The target is a Roadblock/LAMTOR2 domain-containing protein from unclassified Nitrososphaerota: MTDDKVTISRVQRHLTCPQVTMVIDKQGSIIECQITESIGKIIDLSELTYIAKLVSLRYDVAQFHAILDGLQMTINIFKHVLTLTTFLNDGKLLIVIVPKNVNLFDLINAGEDVIGIEAFPPNRLAEK

The starting binder is a 123-residue nanobody: QVQLVESGGGLVQAGGSLRLSCAASGATSSLKVMTWFRQAPGKEREFVAAVFLSSGVATYLPSVKGRFTISRDNAKNTVYLQMSSLKPEDTAVYYCGGLDVNIISLSDDYDYWGQGTQVTVSS

Numbering runs sequentially along each chain, not by an antibody scheme. Every structure and effect on binding here is computed, not measured.

In the starting model, CDR3 residues Ile104 and Leu106 pair backbone to backbone with target strand residues Ile35 and Cys33, while Ile103 rests on target Gln34. Target Glu37 takes hydrogen bonds from the binder's Ser54 and Ser55 in CDR2 and Asn102 in CDR3. Binder Lys65 and Asp109 form salt bridges with target Asp44 and Lys5, respectively. Each variant mutates the baseline, the best binder so far.

What does p.Ile103Leu + p.Ile104Tyr + p.Leu106Met do in CDR3?

Predicted affinity decreases sharply. The original residues lie along target Cys33, Gln34 and Ile35, whereas the variant cannot be placed reliably. Isoleucine's beta-branched side chain favors an extended backbone, so replacing both isoleucines may disturb the strand pairing.

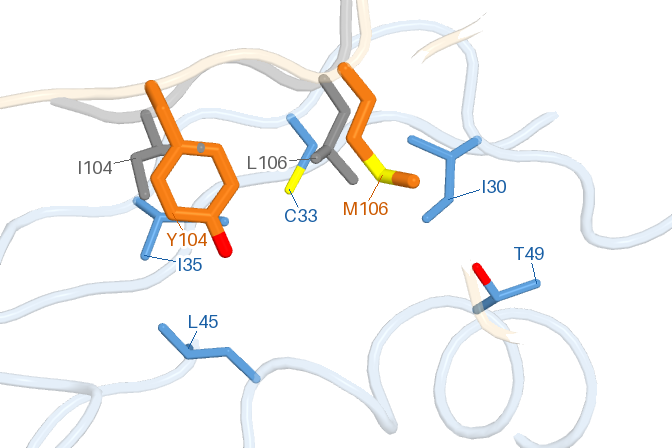
Mutations p.Leu106Met + p.Ile104Tyr are laid onto the baseline pose, with old side chains gray, new ones orange, and target residues including Cys33 and Ile35 blue. Dashes in these pictures mark polar contacts in a single prediction; the description keeps to bonds found in a majority of the models.

How does p.Ser54Gly + p.Leu106Phe fare?

It is predicted to be deleterious. Glycine lacks the hydroxyl that bonded to target Glu37 and only grazes that residue. Phe106 keeps the backbone pairing and spreads over target Ile30, Glu32 and Cys33, but binder Ser107 loses its bond to target Glu32. New contacts elsewhere, including a backbone bond from binder Asn102 to target Glu37, apparently do not compensate.

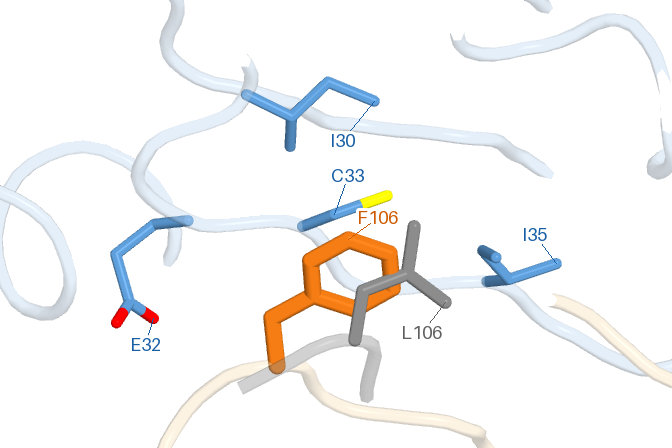
Mutation p.Leu106Phe is shown with target Ile30, Glu32, Cys33 and Ile35.

What follows from p.Phe52Met + p.Ser54Phe + p.Ile103Val?

A large decrease in predicted affinity follows, with no dependable pose. The variant removes the CDR2 ring lying against target Thr36 and Glu37, and shortens the side chain on target Gln34. Phenylalanine at 54 also cannot supply serine's hydrogen bond to the target's carboxylate.

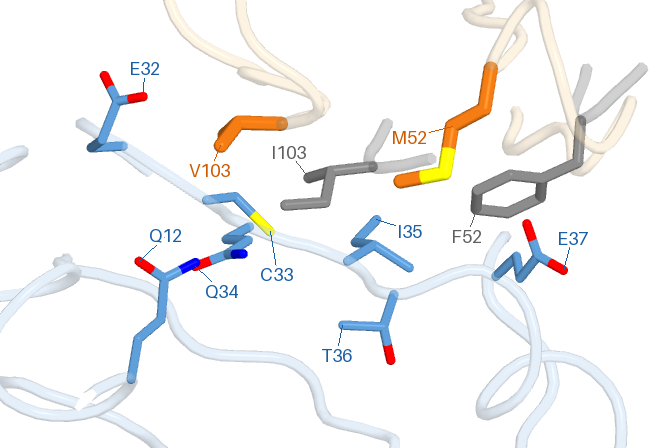
Mutations p.Phe52Met + p.Ile103Val appear beside target Gln34, Thr36 and Glu37.

What about p.Ile104Leu + p.Leu106Tyr?

Predicted affinity decreases. Both positions pair with the target strand in the baseline, but the variant's placement is uncertain. Although those bonds belong to the backbone, a shifted branch and a bulky phenol could alter how closely the chains meet.

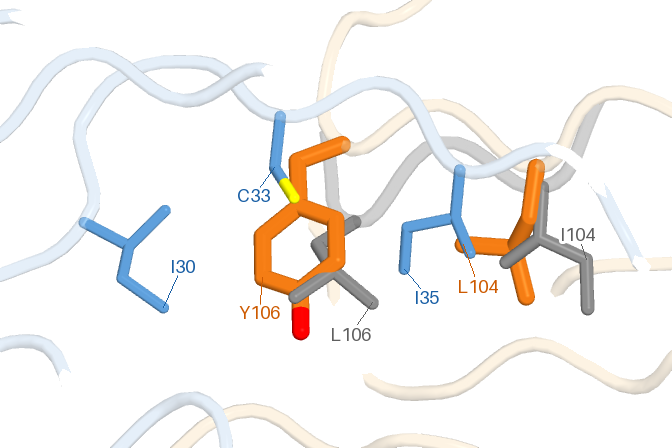
Mutations p.Leu106Tyr + p.Ile104Leu are drawn with target Ile30, Cys33 and Ile35.

How does CDR3 respond to p.Ile104Val + p.Ser105Asn + p.Ser107Phe?

The combination is predicted to be deleterious. Val104 keeps its backbone bond to target Ile35 but loses the packing. Position 105, which only brushed target Cys33, now bonds to target Gln34. Phe107 trades a hydrogen bond to target Glu32 for contact with target Ile30, Ile31 and Glu32. Farther away, binder Ser55 loses its backbone bond to target Glu37 and binder Lys65 leaves target Ser46, so the losses may outweigh the added packing.

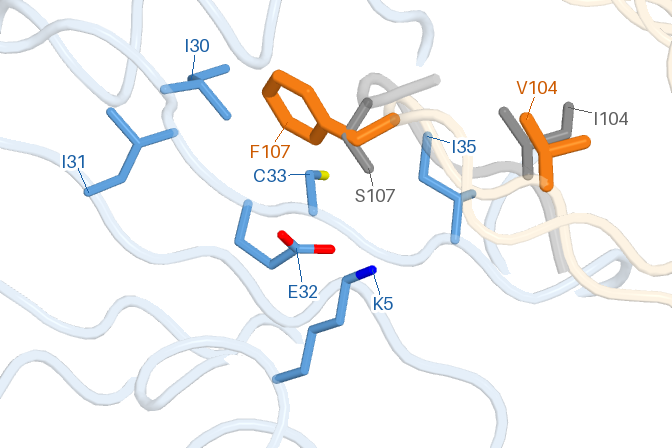
Mutations p.Ser107Phe + p.Ile104Val are shown near target Ile30, Ile31, Glu32 and Ile35.

What happens with p.Ser54Arg + p.Leu106Pro?

Predicted affinity falls steeply, and no convincing complex emerges. Proline has no amide hydrogen and restricts the backbone, which probably disrupts pairing with target Cys33. Arginine complements target Glu37 in charge but may be too long for serine's place.

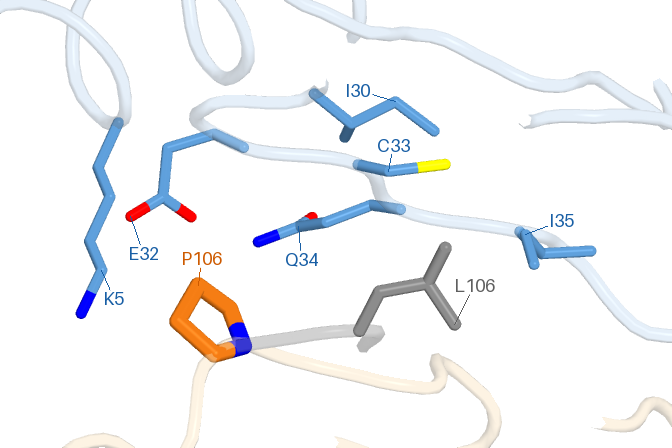
Mutation p.Leu106Pro is overlaid on the baseline pose near target Glu32, Cys33 and Gln34.

Where does p.Phe52Tyr + p.Ile103Thr + p.Leu106Ile lead?

It is predicted to be strongly deleterious. Hydroxyls enter two nonpolar side chains that rested on target Gln34, Thr36 and Glu37, and the residue facing target Cys33 changes shape. Burying hydroxyls can be costly, but without a reliable pose no single mutation can be blamed.

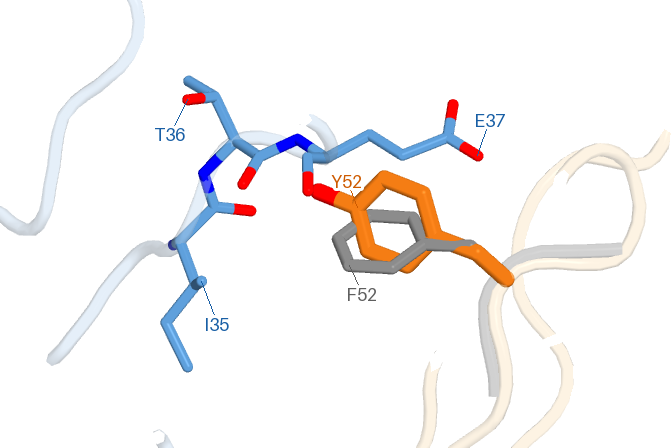
Mutation p.Phe52Tyr is laid onto the baseline pose beside target Ile35, Thr36 and Glu37.

What does p.Phe52Asp + p.Ser54Arg do in CDR2?

Predicted affinity decreases greatly, and the binding geometry is unresolved. Both original residues contact target Glu37. Aspartate gives up the ring's packing and would bring a negative charge near that glutamate, a plausible source of repulsion.

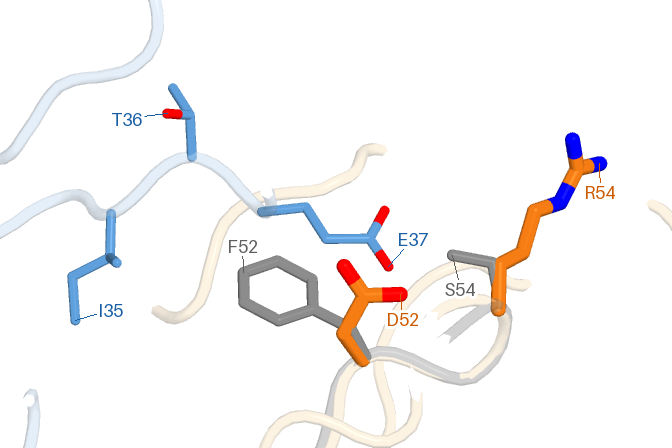
Mutations p.Phe52Asp + p.Ser54Arg are overlaid on the baseline pose near target Thr36 and Glu37.

How does p.Val57Thr + p.Leu106Ile fare?

Predicted affinity increases, and this variant becomes the baseline. In CDR2, Val57 had no steady partner, while Thr57 lies against target Lys41. Ile106 retains the backbone bond and packing at target Cys33 and also reaches target Ile30, Glu32 and Leu45. Binder framework residues Phe47 and Pro62 join it on Leu45, although binder Lys65 leaves target Ser46. Fuller hydrophobic packing may explain the gain, but neither mutation is tested alone.

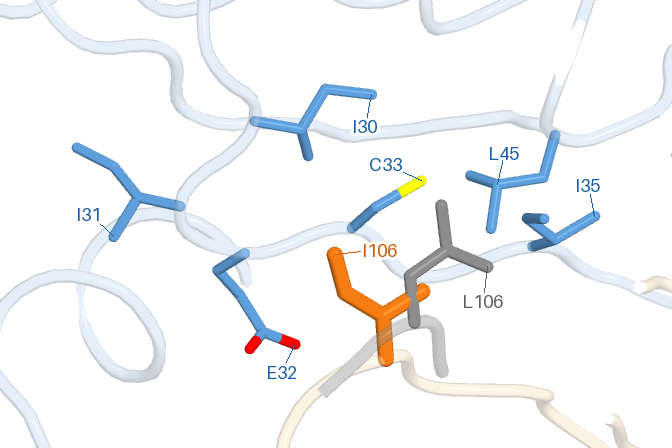
Mutation p.Leu106Ile is shown with target Ile30, Glu32, Cys33 and Leu45.

What comes of p.Thr57Gly + p.Ile106Gly?

The pair is predicted to be highly deleterious. Glycines remove the side chains touching target Lys41 and the patch around target Leu45, and the binder has no settled position. Lost packing and looser loops could both contribute.

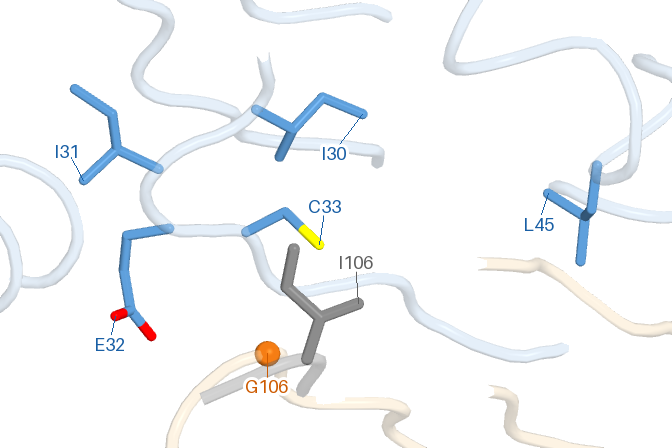
Mutation p.Ile106Gly appears beside target Ile30, Cys33 and Leu45.

And p.Phe52Trp + p.Ile106Gly + p.Ser107Asn?

Predicted affinity drops sharply, leaving no trustworthy pose. Position 106 loses its hydrophobic side chain, while larger residues replace the ring against target Thr36 and the serine bonded to target Glu32. The variant may leave a gap in one place and crowd others.

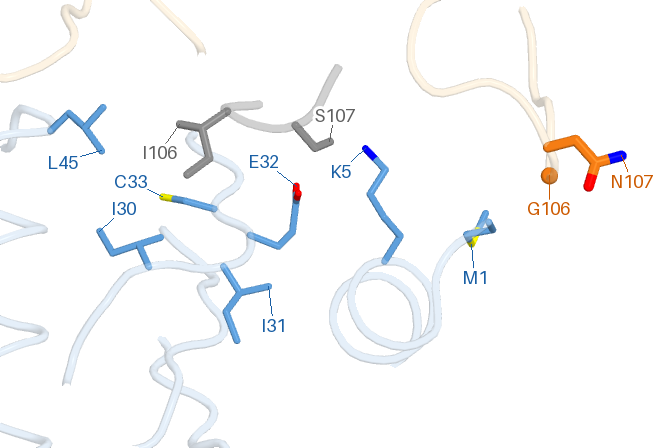
Mutations p.Ile106Gly + p.Ser107Asn are laid onto the baseline pose near target Glu32, Cys33 and Leu45.

What is the effect of p.Phe52Met + p.Ser107Gln?

The predicted effect is strongly deleterious. Flexible chains replace a flat ring on target Thr36 and Glu37 and a short donor to target Glu32. The new contacts are uncertain, but keeping one residue hydrophobic and the other polar seems insufficient.

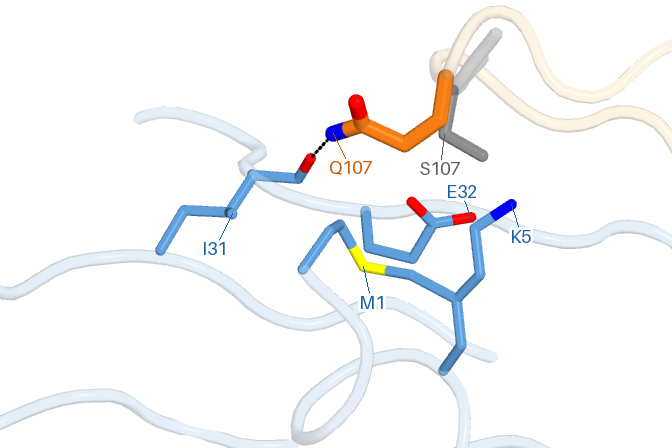
Mutation p.Ser107Gln is drawn with target Lys5, Ile31 and Glu32.

How does CDR2 respond to p.Phe52Ser + p.Ser55Tyr + p.Thr59His?

Predicted affinity decreases by a wide margin. In the baseline, Phe52 and Ser55 engage target Glu37, and Thr59 bonds to the backbone of target Leu45. The variant cannot be positioned with confidence, perhaps because removing one ring and adding two reshapes this face.

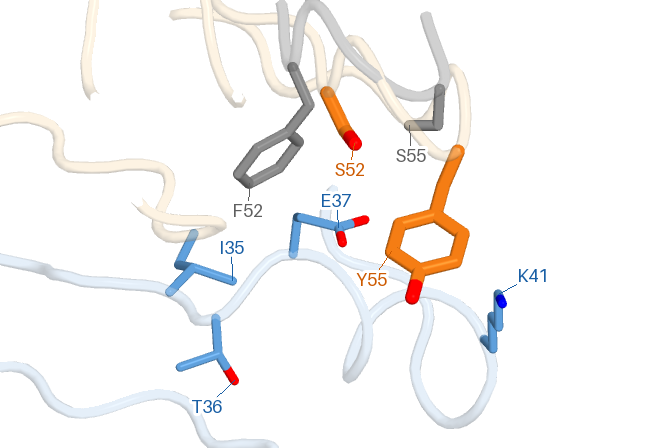
Mutations p.Ser55Tyr + p.Phe52Ser appear with target Thr36, Glu37 and Lys41.

What happens with p.Ser55Leu + p.Ile104Phe?

A large loss of affinity is predicted, with no clear binding mode. Leucine cannot reproduce the hydroxyl's bond to target Glu37, and a ring at 104 may hinder backbone pairing with target Ile35.

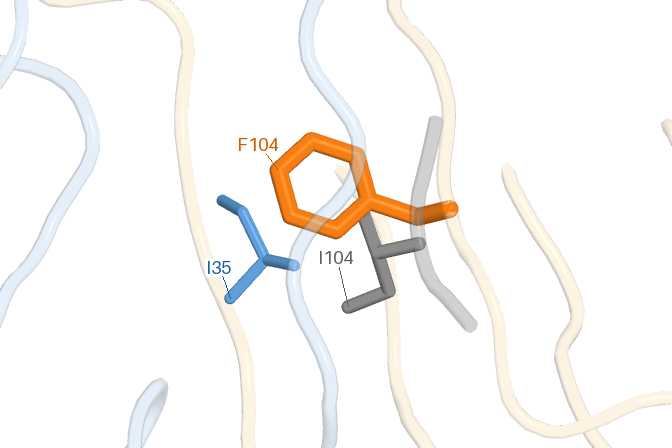
Mutation p.Ile104Phe is overlaid on the baseline pose beside target Ile35.

Where does p.Phe52Met + p.Ile106Thr lead?

Predicted affinity decreases steeply, and the pose is unreliable. Threonine keeps isoleucine's branching but is smaller and polar, probably a poorer match for target Ile30 and Leu45. Losing the ring against target Thr36 could equally be responsible.

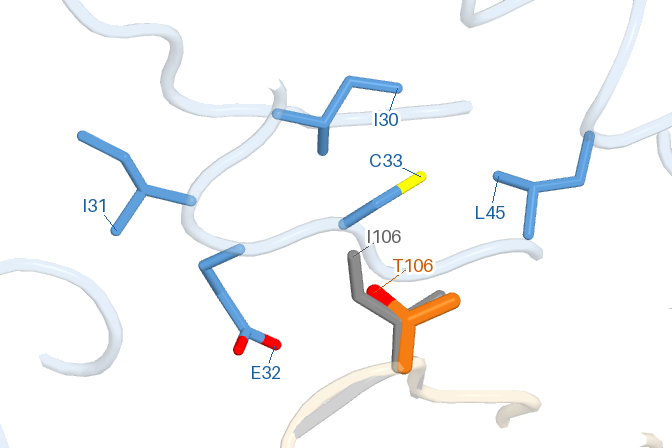
Mutation p.Ile106Thr is laid onto the baseline pose near target Ile30, Cys33 and Leu45.

What about p.Ile104Leu + p.Ile106Val + p.Ser107His?

These are predicted to be strongly deleterious together. The original residues bond to target Ile35, Cys33 and Glu32, respectively. Valine's shorter reach and histidine's bulk might spoil that fit, though there is no dependable structure to confirm it.

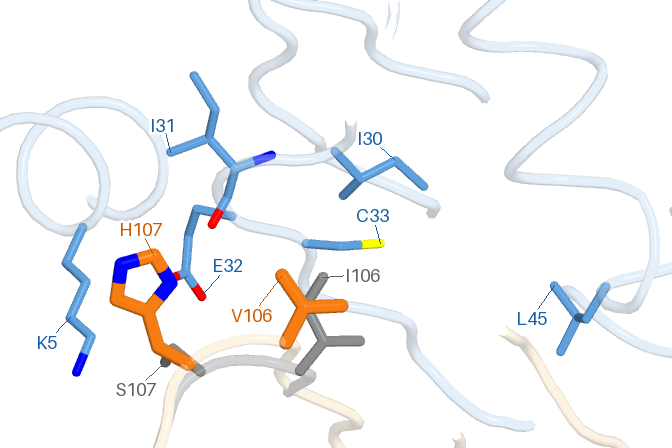
Mutations p.Ile106Val + p.Ser107His are shown with target Ile30, Glu32, Cys33 and Leu45.

What follows from p.Ser55Gln + p.Ser107Asn + p.Asp109Glu?

Predicted affinity decreases. Gln55 keeps the backbone bond to target Glu37, but its side chain bonds to target Lys41 instead. Asn107 exchanges the bond to target Glu32 for bonds to the backbone of target Ile31 and Cys33. Glu109 preserves the salt bridge with target Lys5 and adds a bond to target Gln34. The serines' bonds to glutamates may be worth more than their replacements.

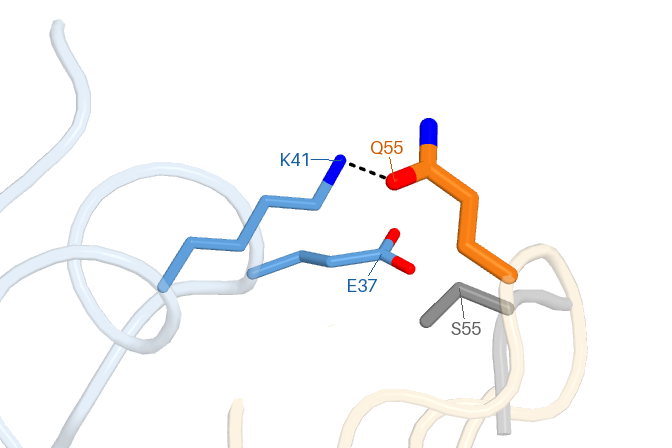
Mutation p.Ser55Gln is drawn with target Glu37 and Lys41.

What does p.Asp100Arg + p.Val101Arg + p.Tyr110Lys do in CDR3?

It is predicted to be beneficial, and all three mutations are kept. None of the original residues touches the target steadily. Arg101 now forms a hydrogen bond with Gln12 on a target helix, while Arg100 and Lys110 remain without steady partners. Added positive charge may also suit the acidic residues of the site, but the contributions cannot be separated.

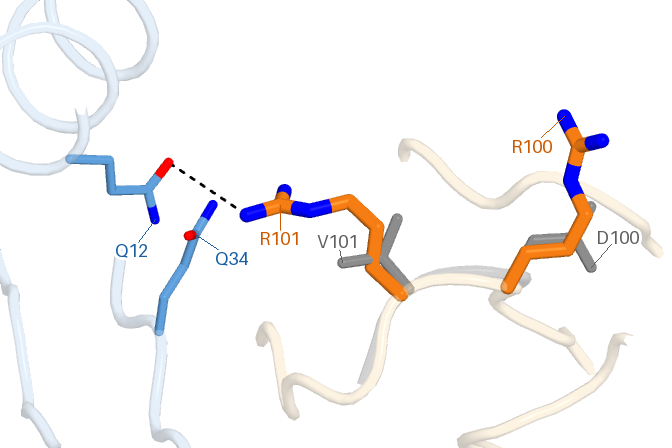
Mutations p.Val101Arg + p.Asp100Arg appear with target Gln12 and Gln34.

The best design carries p.Val57Thr + p.Asp100Arg + p.Val101Arg + p.Leu106Ile + p.Tyr110Lys, with a confidently modelled interface and much higher predicted affinity than the start: QVQLVESGGGLVQAGGSLRLSCAASGATSSLKVMTWFRQAPGKEREFVAAVFLSSGTATYLPSVKGRFTISRDNAKNTVYLQMSSLKPEDTAVYYCGGLRRNIISISDDKDYWGQGTQVTVSS

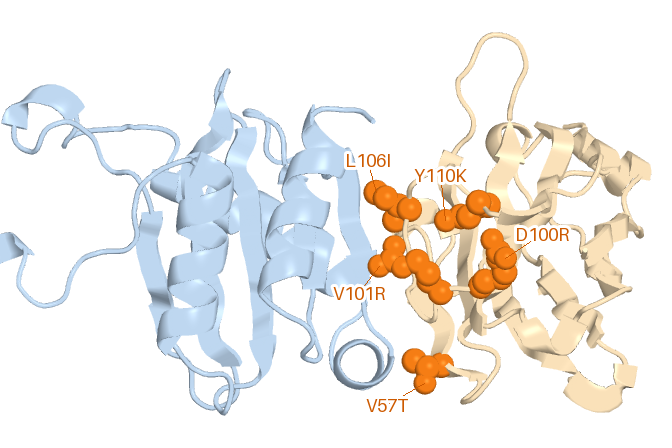
The final complex shows the target in pale blue, the binder in pale orange, and side chains that differ from the start as orange spheres.

What does this target want from a binder?

The predictions favor a CDR3 whose backbone pairs with target Ile35 and Cys33 through positions 104 and 106. Isoleucines at 103, 104 and 106 suit this stretch, with Ile106 joining binder Phe47 and Pro62 around target Leu45. Around target Glu37, they favor phenylalanine at 52 and the small hydrogen-bond donors Ser54, Ser55 and Asn102. Binder Lys65 and Asp109 supply salt bridges, and gains accompany new contacts from previously idle positions, Thr57 and Arg101, along with a more positive CDR3.

The predictions disfavor replacing Phe52, Ile103, Ile104 or the serines at 54, 55 and 107, and placing glycine, proline, an aromatic ring or a smaller side chain at 106. Because every variant combines mutations, these preferences are inferred from patterns across variants.